# Fitting a minibinder to a dioxygenase ferredoxin

The surface covered by this binder ran from a tryptophan and two glutamates on the target's strands to neighbouring loops rich in histidine and proline. It belonged to the ferredoxin subunit of a bifunctional 3-phenylpropionate/cinnamic acid dioxygenase from Actinomycetes.

The target sequence: MHKACPLSELAPGEALRLDTTPPIAVFHTEEGELFALDDTCTHQDASLADGWVEDCWVECPLHASRFDLRTGAVDAPPAKLPIRSHAVTVIDGDIMITESKDAPNLPPGLTMASTPTPAPRSTS

The starting binder, a helical protein of 86 residues: SLREPMREFYRRFRPIKERALERAGRGDTYDFTLADLELIARLAEAMAEAAGSLGEEAIRRAKDALRDNMSPDEFAEFRRRLAALQ

Computed backbone of the complex, before any changes:
Amino acid sequence: MHKACPLSELAPGEALRLDTTPPIAVFHTEEGELFALDDTCTHQDASLADGWVEDCWVECPLHASRFDLRTGAVDAPPAKLPIRSHAVTVIDGDIMITESKDAPNLPPGLTMASTPTPAPRSTS
Amino acid sequence: SLREPMREFYRRFRPIKERALERAGRGDTYDFTLADLELIARLAEAMAEAAGSLGEEAIRRAKDALRDNMSPDEFAEFRRRLAALQ
């Protein structure tokens, strides 16, 4: 479990990037919901925390791949692989992240040298 | 910076992309019309104008983004249309 930040430090409409491996993006939507995805777009090395959120999706700033914030499913190409979704809770005023046990989907040319659990989940 | 011009470009591109995906009938392929490619070229030029001194970089960013969002033939036609606006 990772501490992201106090809830009071991430306003609605904002996102932040955790220095986890791989990095995790945390989104606080304008609607007041919290979501967490891997930060690295599955198409190319780009930060989703720098992307644009509308409704319940985030659009990657580099090539406009789009991911569902609730599930990490690809909503629009050019990305083809889903991005990991992580559980988000608020404990004692802090945003807490429980990292998915699935192996991350990194873009071509990136590896995670310290990845401990490579086996992907076949269902959510 | 380029952040706001790029955001506006993507906001206007998104419905064109969605219609092209729907026309193709597949979630990972496109079918841009010639009219679509003309409009996208005008959006790229408008982004470059909004970017001011960063206009050349804005065009490079638009080309980079669009190369992976259309077929080689569609991208070539877009480039022809963009060149005609400049």

Every structure and outcome here came from computation, and none from experiment. Each design was made from the best one so far, which I'll call the template.

## Y10F, A65M and N69H

The binder's Tyr10 lay against target Trp52, Pro61 and Ala64 and hydrogen-bonded to the backbone of Pro61 and Leu62. Binder Ala65 grazed target Leu62 and His63, and binder Asn69 bonded to that histidine's backbone. The variant was predicted to bind more strongly than the start, and it became the template.

Phe10 gave up the hydrogen bonds but added packing against target Glu59 and Leu62, while Met65 met target His63 and His69 reached target Pro78. Broader packing may have outweighed the lost bonds, though we can't credit any one mutation.

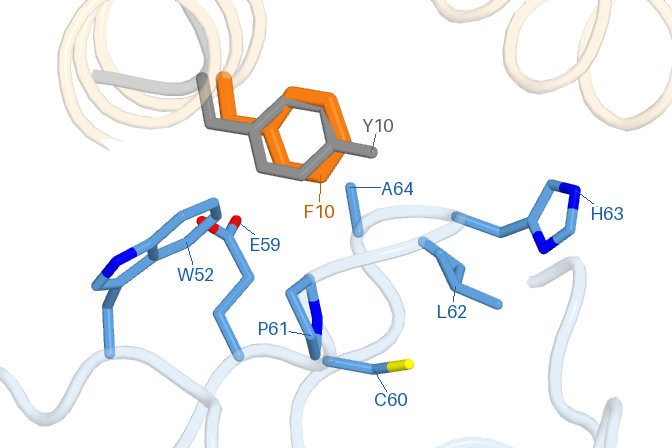
Y10F, with the old side chain gray and the new one orange, beside target residues in blue, including Trp52, Pro61 and Leu62. Dashes in these pictures mark polar contacts in a single prediction; the text follows the consensus of the predictions, so the two can differ.

## R7L, R14H and M65T

In the template, Arg7 rested on target Trp52, Arg14 formed salt bridges with target Glu54 and Glu59, and Met65 touched target His63. These mutations made predicted binding far weaker. The binder could not be placed reliably, perhaps because a shorter, mostly neutral histidine could not serve the two glutamates.

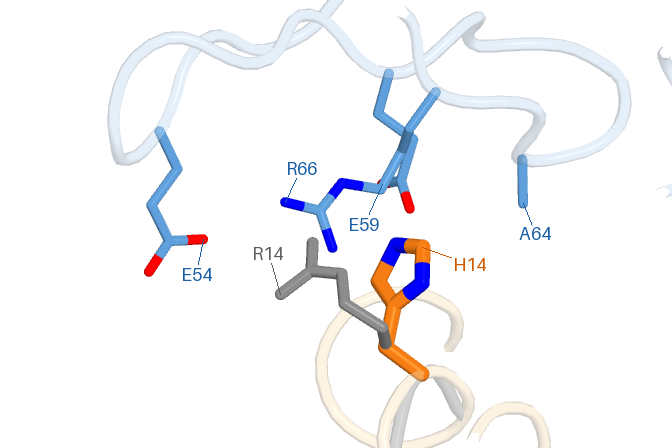
R14H, laid onto the template's pose, near target Glu54, Glu59 and Arg66.

## M6R, F10Q and R14L

The binder's Met6 only brushed target Trp52, Phe10 covered the patch around target Pro61, and Arg14 paired with the glutamates. In the prediction, these mutations left the binder holding on far less tightly. No dependable arrangement emerged, plausibly because an aromatic contact and the salt bridges were removed together.

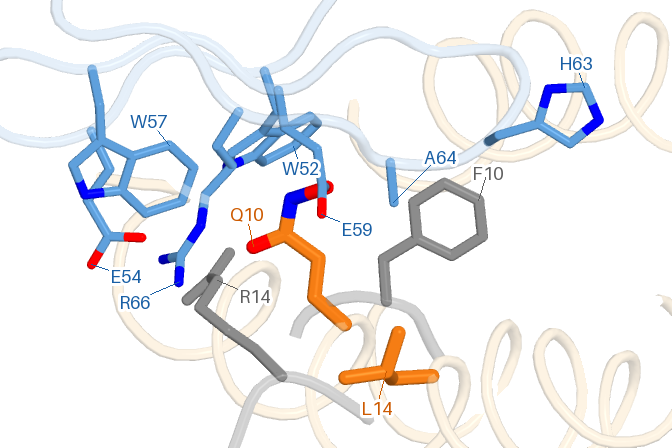
F10Q and R14L beside target Trp52, Glu54 and Glu59.

## F10Y, T29G, A44V and R61Q

Now consider returning tyrosine to Phe10's patch, along with changing binder Thr29, which skimmed target Pro77, and binder Ala44 and Arg61, which had no lasting target contact. Computed binding worsened sharply.

Tyr10 regained its bonds to the backbone of target Pro61 and Leu62, and binder Glu18 its salt bridge to target Arg66. However, binder Asp28 and Asp68 lost contact with target Lys80 and His43, respectively. That fit a preference for phenylalanine, although the other mutations could have disturbed the fold.

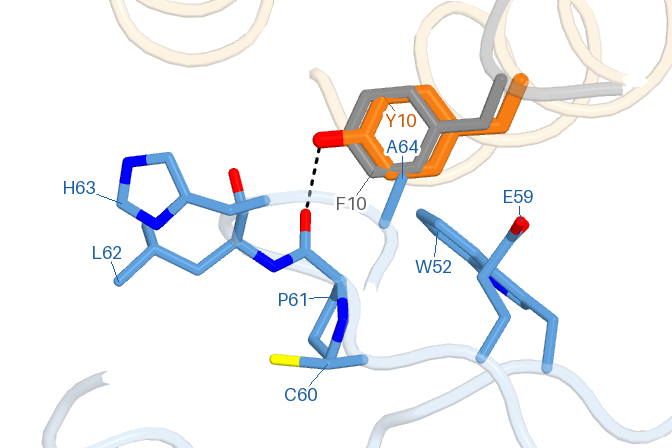
F10Y among target Trp52, Pro61, Leu62 and Ala64.

## R3G, R7I, E18I and D28G

The binder's Arg3 hydrogen-bonded to the backbone of target Asp50 and Gly51 and, like Arg7, leaned on target Trp52. Binder Glu18 sat near the like charge of target Asp75, and binder Asp28 touched target Lys80. The variant was expected to bind far more weakly than the template.

Its placement was uncertain. Glycine had no side chain to replace Arg3's contacts and may also have loosened the first helix.

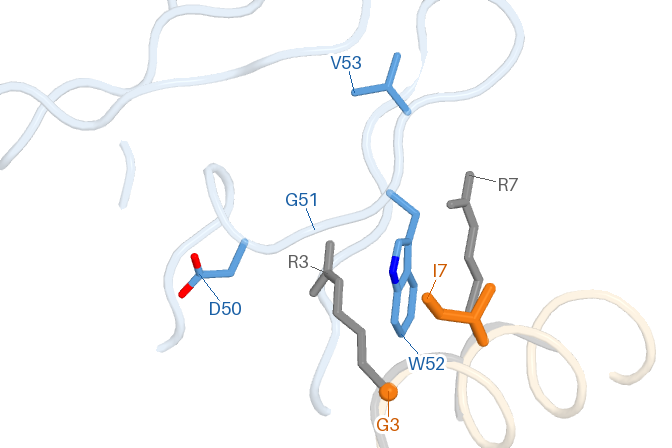
R3G and R7I, superimposed on the template's pose, by target Asp50, Gly51 and Trp52.

## R3K, R7S and R14E

Here the binder's Arg3 and Arg7, both on target Trp52, changed along with the salt-bridging Arg14. The mutations made modelled binding much weaker. Without a trustworthy complex we can only infer why, but Glu14 would have brought negative charge to target Glu54 and Glu59.

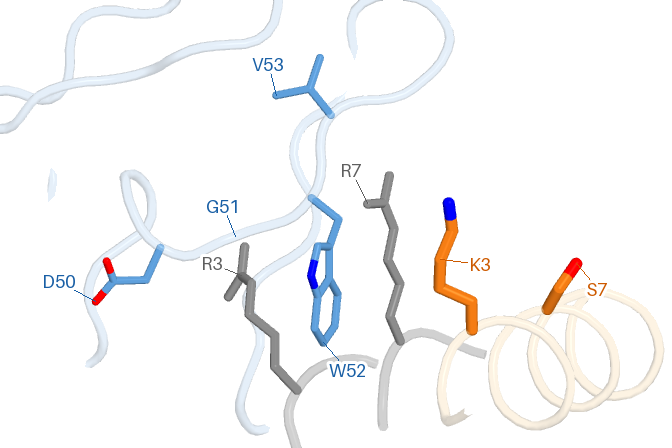
R3K and R7S, laid onto the template's pose, near target Asp50, Gly51 and Trp52.

## R3Q, M6Q, K17R and D68S

Binder Arg3 and, marginally, Met6 touched target Trp52, and Lys17 bonded to the backbone of target Ala64. Binder Asp68 sat against target His43 and Pro78 and hydrogen-bonded to target His63. The changes left the binder with a far looser predicted grip.

The complex was unresolved. Polar contacts may have suffered in several regions at once.

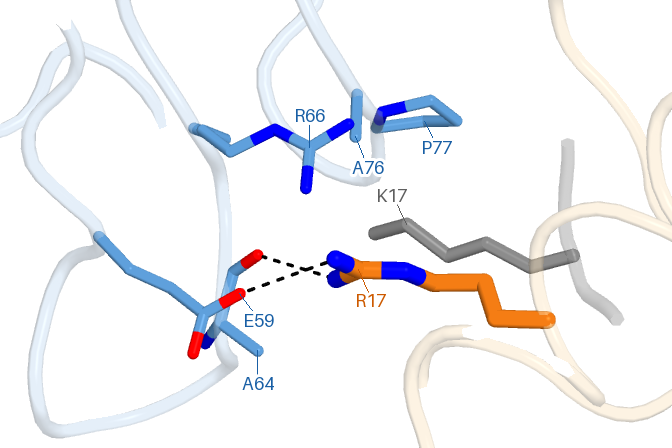
K17R near target Ala64, Arg66 and Pro77.

## G27E, D36E, L39E and E49A

Consider the binder's Gly27, in a loop just reaching target Pro77, and its Asp36, Leu39 and Glu49, on the second helix with no persistent target contact. Mutating them greatly worsened predicted binding.

No reliable placement was found, and the old contacts didn't explain the loss. A charge in place of Leu39 might have destabilized the binder itself.

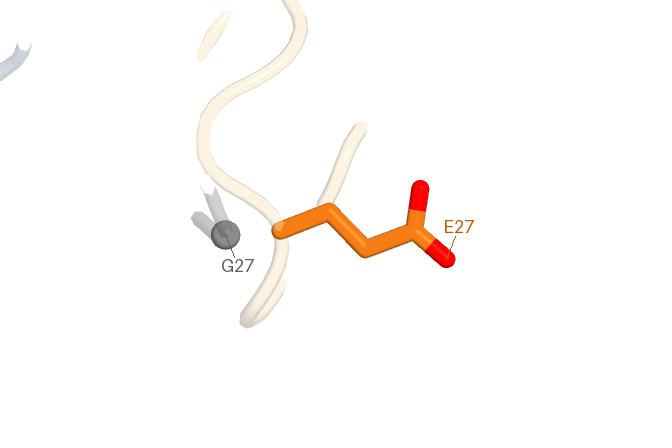
G27E, overlaid on the template's pose, with no target residue near enough to draw.

## F10A, K17R and E18Q

Along the binder's first helix, Phe10 spanned target Trp52, Pro61 and their neighbours, Lys17 bonded to target Ala64, and Glu18 lay near target Asp75. This variant was predicted to show far weaker binding. Its position stayed in doubt, and I suspect alanine was too small to cover the ring's patch.

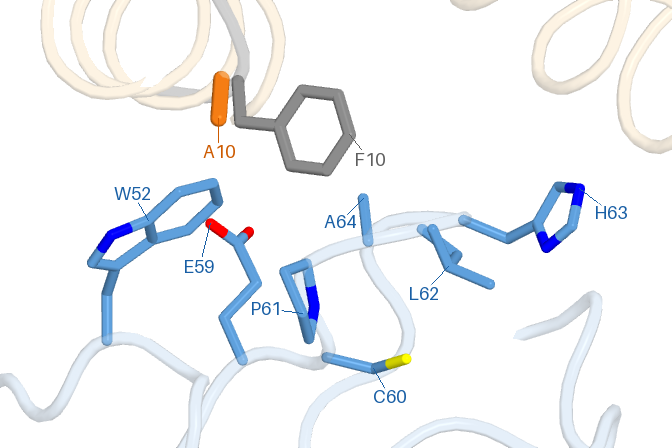
F10A, laid onto the template's pose, facing target Trp52, Pro61 and Ala64.

## R7K, R14L and Y30N

The binder's Tyr30 lay on target Pro77 and bonded to its backbone, while Arg7 and Arg14 met the target's tryptophan and glutamates, respectively. Replacing them made computed binding much weaker. No credible new contacts could be read, but leucine could not form salt bridges, and asparagine presumably covered the proline poorly.

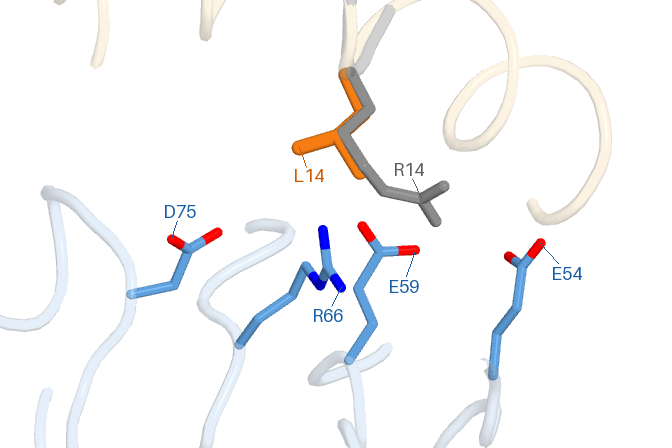
R14L, superimposed on the template's pose, near target Glu54, Glu59 and Arg66.

## K17Y, E18T and D68E

Binder Lys17 held the backbone of target Ala64, Glu18 neighboured target Asp75, and Asp68 engaged target His43, His63 and Pro78. These mutations left the binder attached far less tightly in the prediction. The geometry was uncertain, though a bulky tyrosine may have been a poor substitute for lysine's flexible hydrogen-bond donor.

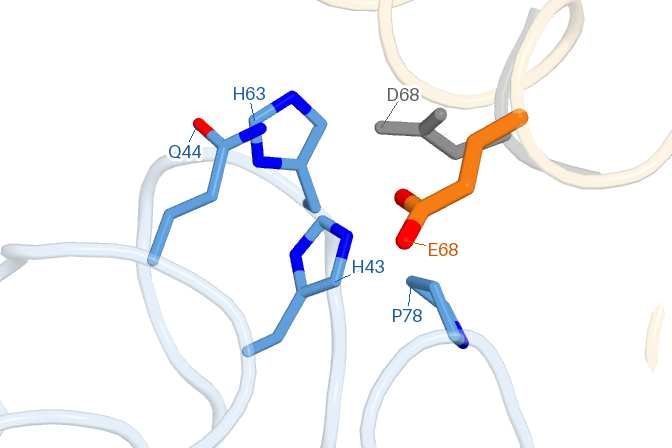
D68E, overlaid on the template's pose, by target His43, His63 and Pro78.

## R3K, F10L and L21I

Take next binder Arg3 and Phe10, both against target Trp52, and binder Leu21, at the fringe of target Ala76 and Pro77. Their mutation sharply reduced expected binding, with no convincing complex. Each swap kept its charge or hydrophobicity, so side-chain shape probably mattered somewhere among them.

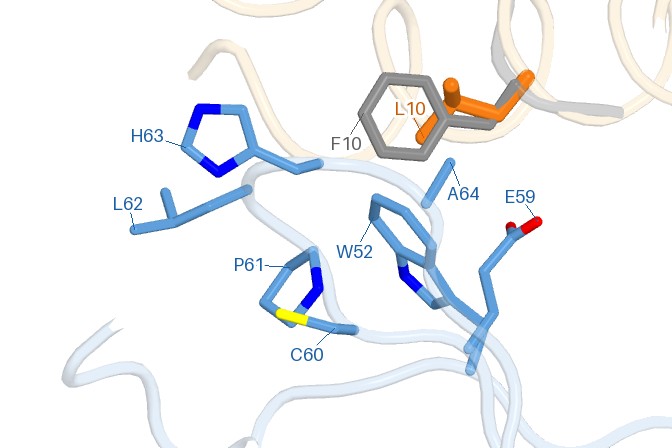
F10L, laid onto the template's pose, beside target Trp52, Pro61 and Leu62.

## R7D, R14E and E18A

The template's Arg7 lay on target Trp52, Arg14 bridged target Glu54 and Glu59, and Glu18 sat by target Asp75. The variant was computed to bind far more weakly. It found no well-defined position, plausibly because two new acids faced an already acidic surface.

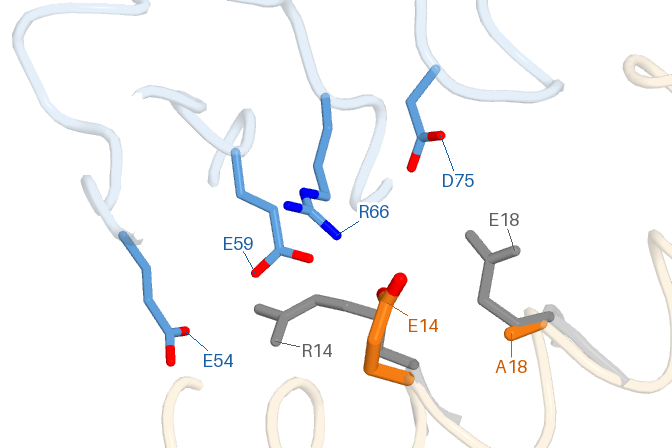
R14E and E18A, superimposed on the template's pose, near target Glu54, Glu59, Arg66 and Asp75.

## T29R, A46E, M65A and D68E

Binder Thr29 grazed target Pro77, and binder Ala46 had no stable contact. Met65 touched target His63, as did Asp68, which also met target His43 and Pro78. The mutations made predicted binding stronger, and this design became the template.

Glu68 packed against all three of those residues and hydrogen-bonded to target His43. Ala65 still touched target His63, Arg29 stayed marginal, and Glu46 made no steady contact. Glutamate's extra reach may have helped, but D68E had also appeared in a much poorer design, so its companions evidently mattered.

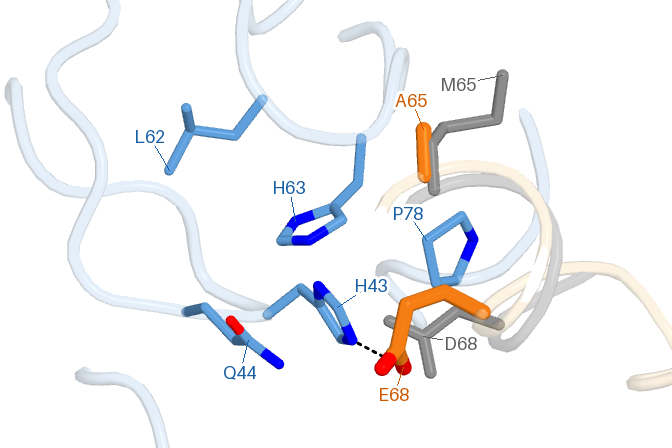
D68E and M65A beside target His43, His63 and Pro78.

## L21W, K63L and E68W

The binder's Leu21 scarcely reached target Ala76 and Pro77, its Lys63 had no regular partner on the target, and its Glu68 bonded to target His43. The mutations left the binder with a tighter predicted hold, and all were carried into the template.

Trp21 spread over target Asp75, Ala76 and Pro77, and binder Tyr30 gained contact with target Ala76. Trp68 lost the hydrogen bond but stayed against target His43, His63 and Pro78, while Leu63 remained off the interface. The broad rings likely covered these loops better, though neither was tested alone.

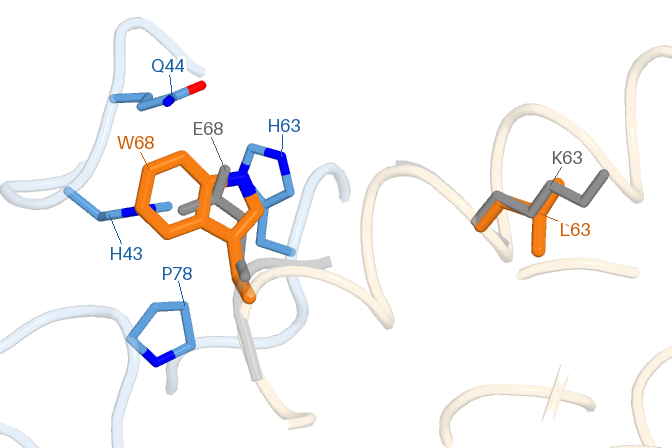
E68W and K63L, with target His43, Gln44, His63 and Pro78.

## R3H, Y30V and H69N

Consider binder Arg3, bonded to the backbone of target Asp50 and Gly51, together with Tyr30 on target Ala76 and Pro77, and His69 on target Pro78. Changing them greatly worsened modelled binding.

His3 kept only the contact with target Trp52, and Val30 hardly reached target Pro77. Binder Asn69 and Lys17 gained bonds to the backbone of target His63 and Pro77, respectively, which apparently could not repay the lost bonds and ring packing.

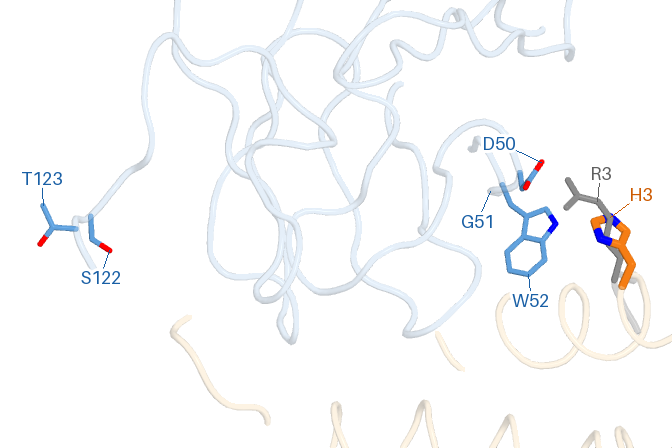
R3H near target Asp50, Gly51 and Trp52.

## R7Y, F10L, W21L and A65L

In the template, Arg7 and Phe10 shared target Trp52, Trp21 covered target Asp75 through Pro77, and Ala65 touched target His63. The variant was predicted to bind more weakly.

Tyr7 and Leu65 kept their positions' partners, but Leu10 only skimmed target Glu59 and Ala64, and Leu21 missed target Asp75. Binder Arg3 also lost its bond to target Asp50. Smaller side chains at 10 and 21 probably cost more than was gained elsewhere, such as a bond from binder Asp64 to target His63.

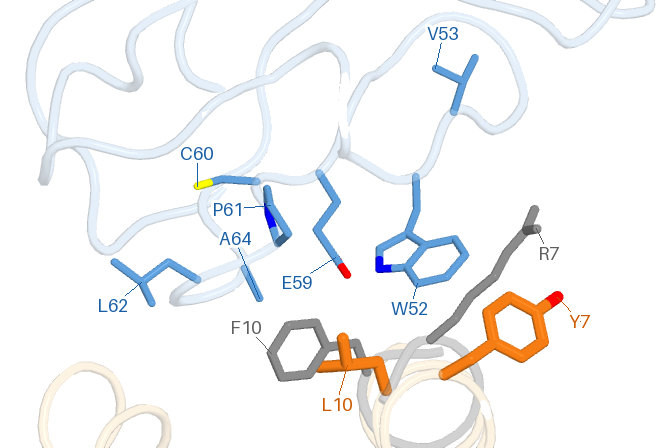
F10L and R7Y beside target Trp52, Glu59 and Pro61.

## The final design and what this target wants

The best design came from the L21W, K63L and E68W step, and its predicted binding was far stronger than the start's. Altogether it carried Y10F, L21W, T29R, A46E, K63L, D68W and N69H, and its interface was modelled with confidence.

Its sequence: SLREPMREFFRRFRPIKERAWERAGRGDRYDFTLADLELIARLAEEMAEAAGSLGEEAIRRALDALRWHMSPDEFAEFRRRLAALQ

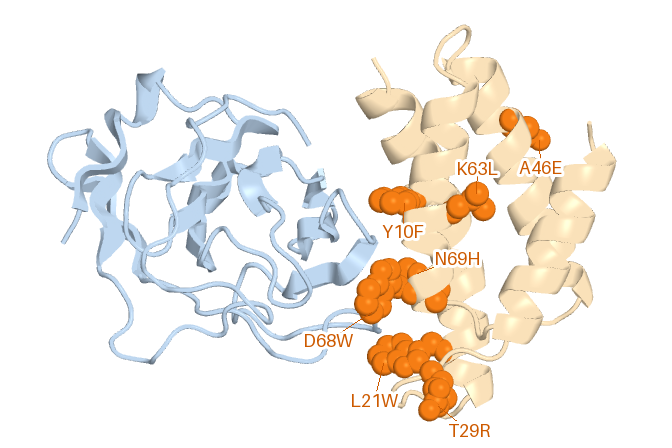
The whole final complex, with the target pale blue, the binder pale orange and side chains that differ from the start as orange spheres.

Because mutations came in groups, the lessons for single positions remain inferences. On the binder's first helix, the predictions favored long, positive side chains: Arg3 for the backbone of target Asp50 and Gly51, Arg7 on target Trp52, Arg14 for target Glu54 and Glu59, and Lys17 for the backbone of target Ala64.

For packing, they favored rings: Phe10 against target Trp52 and Pro61, Trp21 and Tyr30 over target Ala76 and Pro77, Trp68 against target His43 and His63, and His69 on target Pro78. Alanine sufficed at binder position 65. They disfavored designs that shrank those rings, replaced Arg3 or Arg14, or turned acids toward the target's glutamates, and extra backbone hydrogen bonds did not rescue designs that gave up packing.